# A nanobody against the MPN domain of SZO_09140

Let's begin with the surface our binder covered: a patch of helices and adjoining loops, where hydrophobic side chains lay among charged ones and exposed backbone. It belongs to the MPN domain of the UPF0758 protein SZO_09140, from Streptococcus equi subsp. zooepidemicus.

Here is the target: PVLSSAQVAEKMMIELGDKQQEHLVAIYLDSQNKIIEEKTIFIGTVRKSIAEPREILYYACKNMATSLIVVHNHPSGLTKPSANDYHFTEKIKRSCDYLGLICLDHIIVSKHGYYSFREKSDL

And here is the starting binder, a nanobody of 120 residues: QVQLVESGGGLVQAGGSLRLSCAASGFTSIPYLMGWYRQAPGKQRELVAAISKDGDTLYADFVEGRFTISRGNAKNTVYLQMNSLSVEDTAVYYCATRKRISDDRAIVYWGQGTQVTVSS

I'll number residues sequentially along each chain, without an antibody scheme. Every structure and binding outcome here is a prediction from a modelled interface, with nothing measured.

At the start, the binder's CDR1 loop lay against target C61, Y98 and L99, and CDR2 against target R54, Y58 and Y98. Its framework covered target C61, K62 and M64, while CDR3 reached from target A60 across to I102 and R118. Each variant was built on the best design so far and compared with it.

## CDR1 and CDR3, side by side

It seemed from the prediction that the Y32K variant bound more strongly than the starting design. In CDR1, the tyrosine had rested against target Y98 and L99. Lysine kept those contacts, reached target G100 and hydrogen-bonded to the backbone of target D97. A flexible chain tipped with a donor suits an exposed carbonyl, which may explain the gain. Binder L58 also picked up target C61, and binder A106 met target T66. This edit was carried forward.

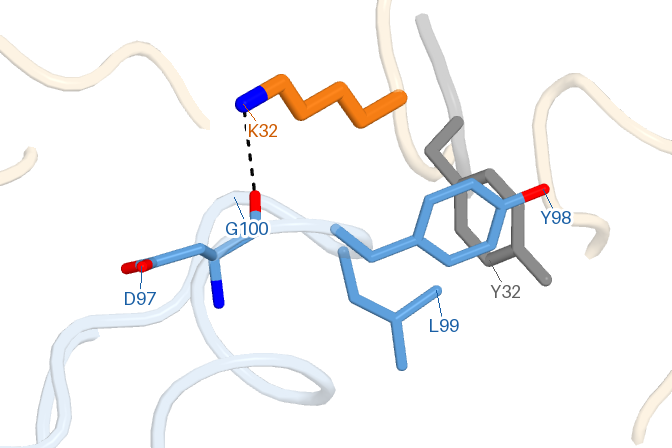
Y32K, with the old side chain in gray, the new one in orange, and target D97, Y98, L99 and G100 in blue. The close-ups each come from a single predicted structure, whose polar contacts are dashed; some don't hold up in repeat predictions, and the text doesn't count them.

Judged against the best design so far, the modelled hold of the variant pairing L33P with A106D was far looser. Binder L33 had leaned on target L99, and A106, in CDR3, on target T66; now the binder could not be placed reliably. Proline may have distorted CDR1, or aspartate may have put charge in a sheltered spot, but we can't separate the two. Neither was kept.

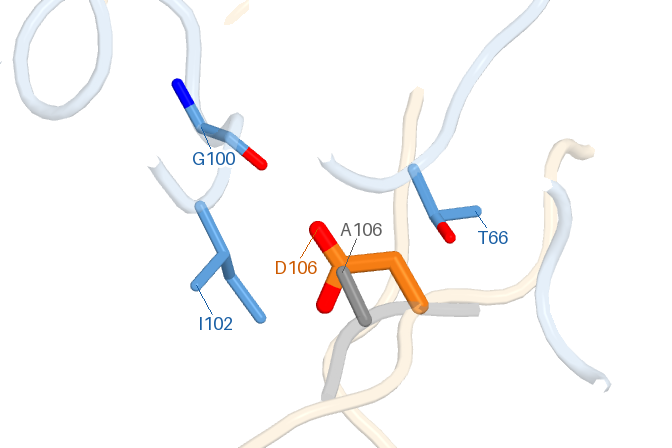
A106D beside target T66, G100 and I102.

As a result of R98K, predicted affinity fell sharply. This CDR3 arginine had hydrogen-bonded to the backbone of target A60 and A65 while lying against target L101. The variant gave no dependable structure. Since lysine keeps the charge, I'd infer that arginine's reach and broad array of donors mattered. The arginine stayed.

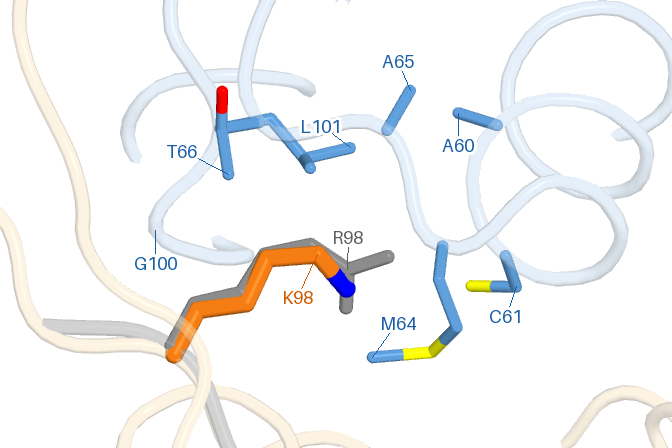
R98K among target residues including A60, A65 and L101.

When introduced into this binder, K32R and V108A together improved predicted binding. The new arginine lay against target Y98 and L99, though without lysine's hydrogen bond or its contact with target G100. In CDR3, valine had only grazed target M64 and T66, and alanine grazed those and S31. Meanwhile, binder A96 and R98 gained contact with target M64. Perhaps CDR3 settled closer, but neither edit can take the credit alone. Both were carried forward.

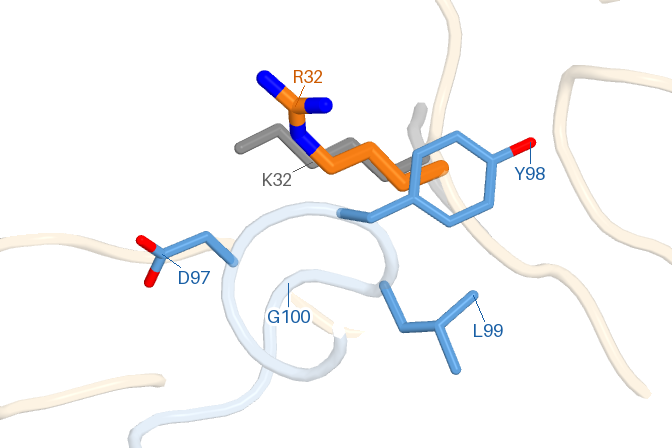
K32R beside target D97, Y98, L99 and G100.

## Along the target from D97 to I102

With R100Y, computed binding came out far weaker than for the best design so far. The CDR3 arginine had formed a salt bridge with target D97 and rested on target I102, despite the like charge of target K93 nearby. Tyrosine cannot supply that ion pair, a plausible reason why no convincing arrangement emerged. The edit was dropped.

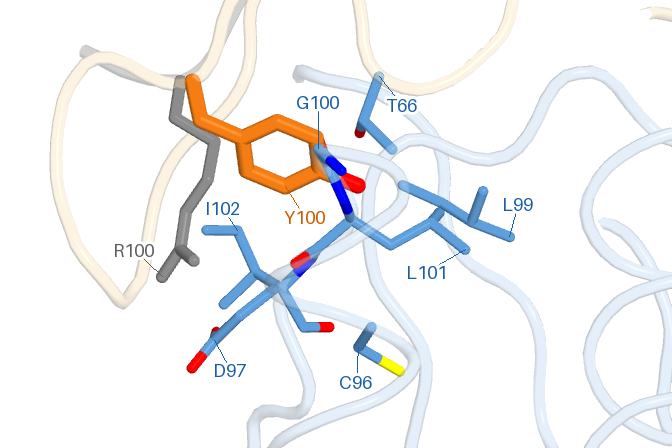
R100Y laid onto the earlier design's pose, near target D97, G100 and I102.

Our model estimated that R105Y greatly diminished binding. This CDR3 arginine had merely brushed target S31 and I102, yet the tyrosine variant had no trustworthy placement. Such light contacts don't explain so large a loss. Binder R105 was retained.

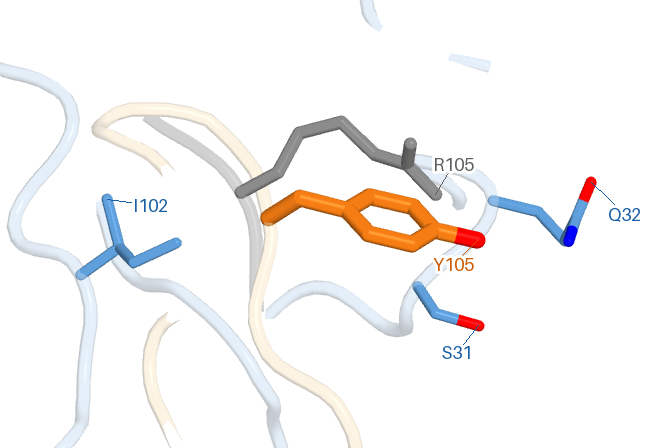
R105Y with target S31, Q32 and I102.

The L33N variant seemed, in the model, to bind far less strongly than the best design so far. Back in CDR1, leucine had made a hydrophobic contact with target L99. Polar asparagine is probably a poor partner for that surface, although the complex was too uncertain to show its contacts. Leucine stayed.

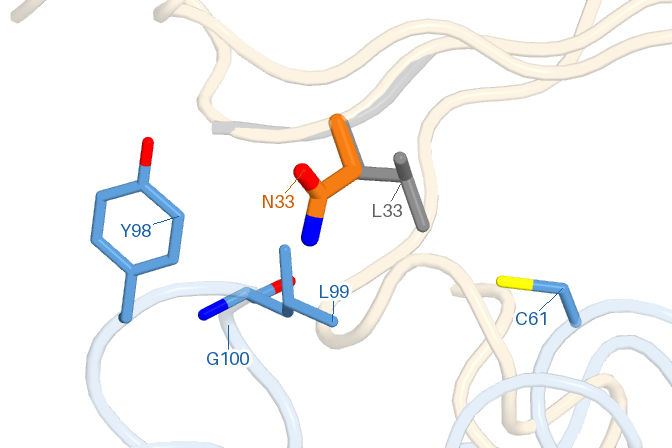
L33N superimposed on the earlier design's pose, with target C61, Y98, L99 and G100.

Against the best design so far, the variant carrying R100H and R105D had a much looser predicted hold. Binder R100 had paired with target D97, and R105 had skimmed target S31 and I102; neither replacement could be located with confidence. Histidine is shorter and mostly neutral, and aspartate reverses the charge, so either could have been responsible. Both were discarded.

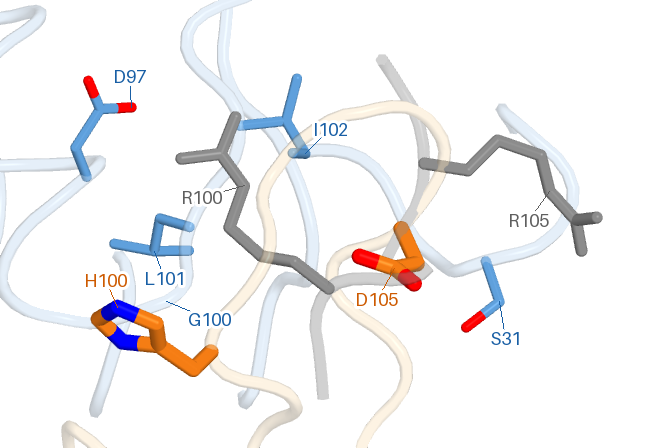
R100H and R105D laid onto the earlier design's pose, near target S31, D97 and I102.

As a result of L33I, expected affinity decreased steeply. Here there was a structure to inspect, and isoleucine touched target L99 as leucine had. Binder R100 also no longer sat close to the positive charge of target K93, and neither observation explains the loss. Isoleucine branches nearer the backbone, so this position may need leucine's shape as well as its hydrophobicity. The edit was set aside.

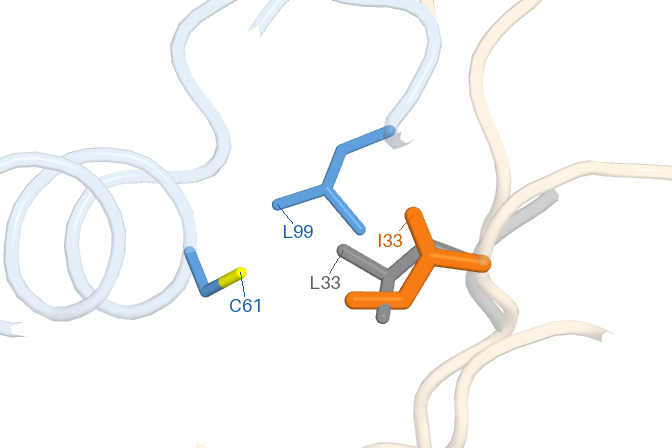
L33I next to target C61 and L99.

## The middle and base of CDR3

When introduced into this binder, D104T had essentially no effect on predicted binding. Aspartate had made a salt bridge with target R118, whereas threonine only skirted target I102 and L104. An exposed ion pair often gains little over its interactions with water, and that may have been the case here. The design kept D104.

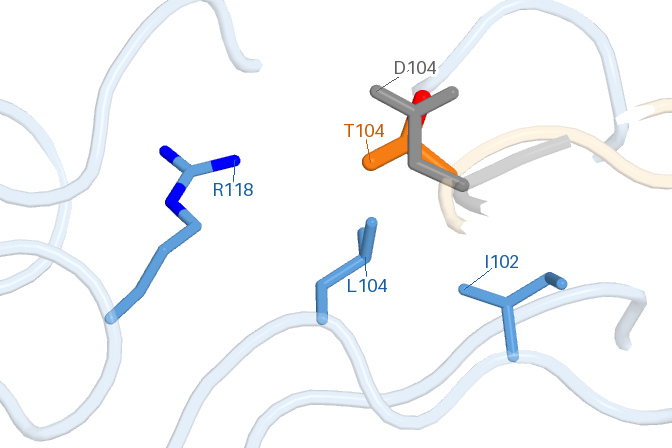
D104T with target I102, L104 and R118.

With T97V, modelled binding came out much weaker than for the best design so far. Binder T97, at the base of CDR3, had hardly touched target M64, and the valine variant had no reliable position on the target. Valine is about the same size but lacks the hydroxyl, which may have supported the loop's shape. The target contacts alone offer no answer, and threonine stayed.

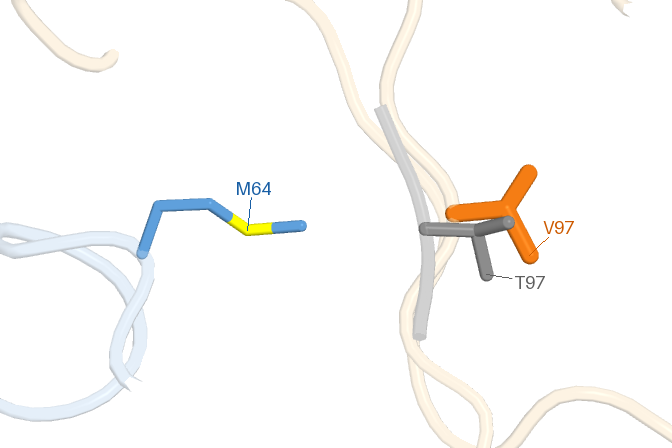
T97V overlaid on the earlier design's pose, beside target M64.

Our model estimated that T97I also cut binding severely. In place of threonine's glancing contact with target M64, we again had an uncertain complex. Isoleucine lacks the hydroxyl too and adds bulk, so the result fitted a structural role for threonine without proving one. This edit was dropped as well.

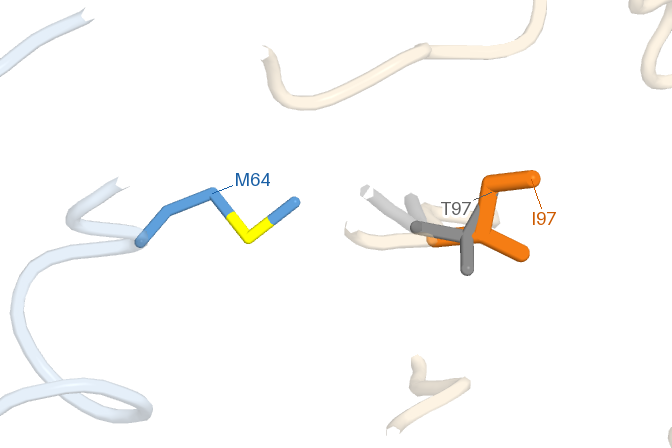
T97I overlaid on the earlier design's pose, beside target M64.

It seemed that the D103P variant, as modelled, bound more strongly than the best design so far. Aspartate and proline alike made only marginal contact with target I102, so direct contact at this position doesn't account for the gain. Proline restricts the backbone and may have steadied CDR3 in a useful shape; removing a negative charge could also have helped. The edit was carried forward.

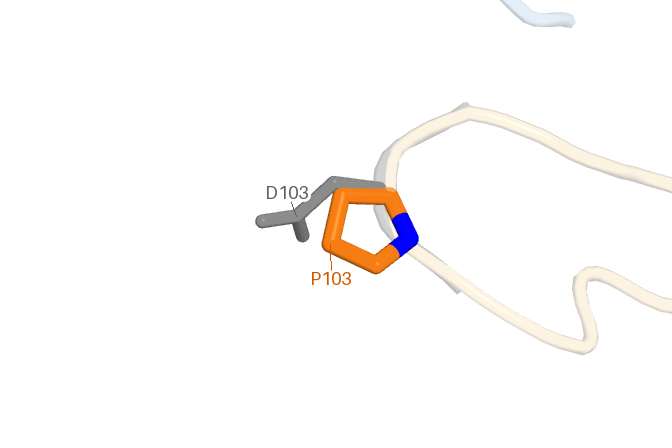
D103P, with no target residue near enough to be drawn.

## Where CDR3 meets the target's loops

Judged against the best design so far, the predicted grip of the variant combining R98A and R105D was far looser. Binder R98 had bonded to the backbone of target A60 and A65 and lain against target M64, T66 and L101, while binder R105 sat at the fringe. No credible complex remained. Alanine could hardly replace that network, but R105D may have contributed too. Neither edit was kept.

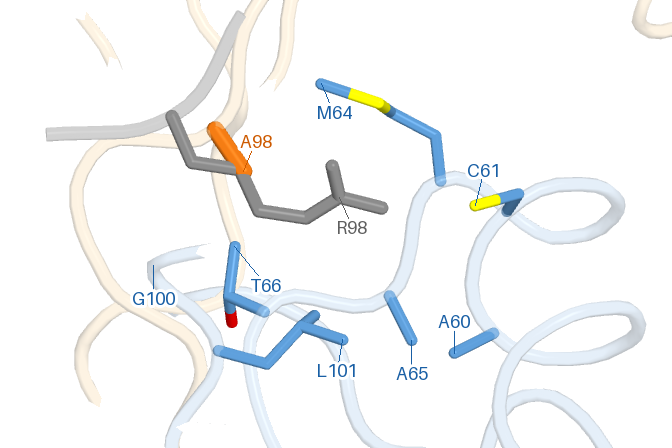
R98A laid onto the earlier design's pose, among target A60, M64, A65, T66 and L101.

As a result of R98K, now in the design containing P103, computed affinity dropped a long way. This time the lysine could be placed. It preserved arginine's packing against target M64, T66 and L101, but lost the hydrogen bonds to the backbone of target A60 and A65. Binder R100 also lost its proximity to target K93. With charge and packing retained at binder position 98, the missing bonds looked the likeliest cause. Arginine stayed.

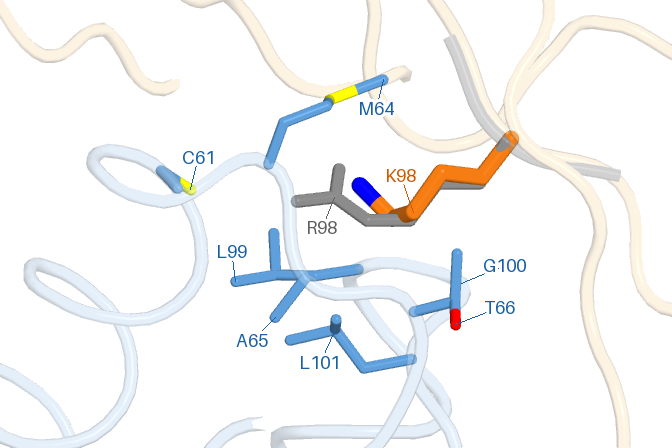
R98K among target residues including M64, A65, T66 and L101.

When introduced together, R100Q and I107N impaired predicted binding. Glutamine still rested on target I102, but gave up the salt bridge to target D97 and the contact with target G100, along with the like-charge approach to target K93. Asparagine, like isoleucine before it, only brushed target S31 and T66, while neighbouring binder A108 lost its backbone hydrogen bond to target S31. Either edit could have contributed, and both were left out.

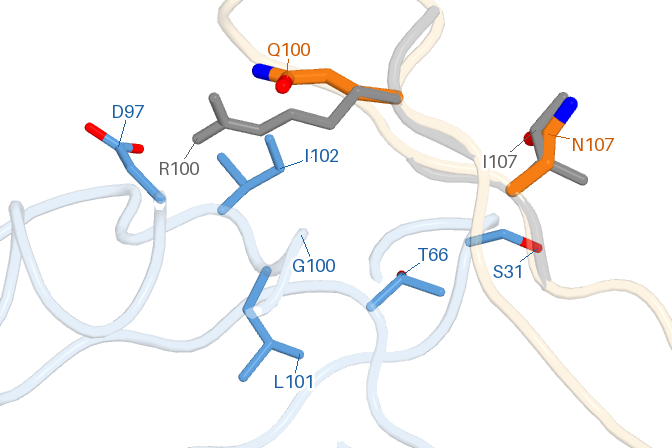
R100Q and I107N with target residues including S31, T66, D97 and I102.

## The interface as a whole

The best design overall differed from the start by Y32R, D103P and V108A. It was predicted to bind far more strongly than the start, with a confidently modelled interface.

Here is its sequence: QVQLVESGGGLVQAGGSLRLSCAASGFTSIPRLMGWYRQAPGKQRELVAAISKDGDTLYADFVEGRFTISRGNAKNTVYLQMNSLSVEDTAVYYCATRKRISPDRAIAYWGQGTQVTVSS

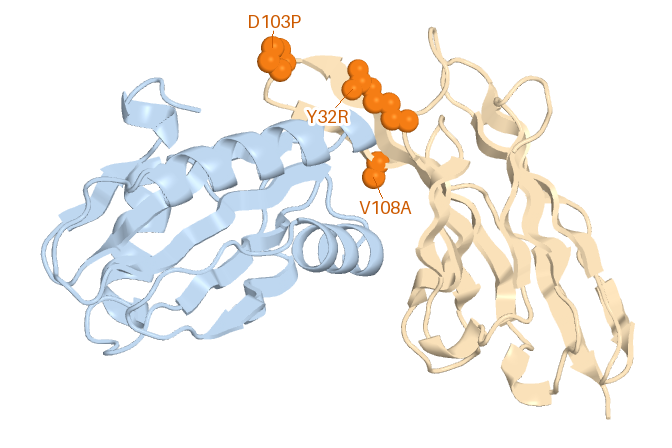
The whole final complex, with the target in pale blue, the binder in pale orange and the side chains that differ from the start as orange spheres.

So what does this target want from a binder? The predictions favored long, positively charged donors facing its exposed backbone and its D97. Binder R98 bonded to the backbone of target A60 and A65, where lysine was no substitute, and binder R100 paired with target D97. At binder position 32, lysine outdid tyrosine, and arginine did better still when accompanied by the small A108. In the final complex, that arginine too reached the backbone of target D97.

The favored design also covered the hydrophobic surface, with binder L33 on target L99 and binder Y37, A96 and W110 around target M64. Binder L47 and L58 met target C61, while binder S52, D54 and D56 hydrogen-bonded to target Y98. Of these positions only 33 was varied, and it preferred leucine even to isoleucine.

Within CDR3, the predictions favored proline at 103, threonine at 97 and arginine at 105, although each had little contact with the target, while the salt bridge from binder D104 appeared dispensable. They argued against replacing binder R98 or R100, and against assuming that a similar side chain, or a position at the edge of the interface, makes an edit safe.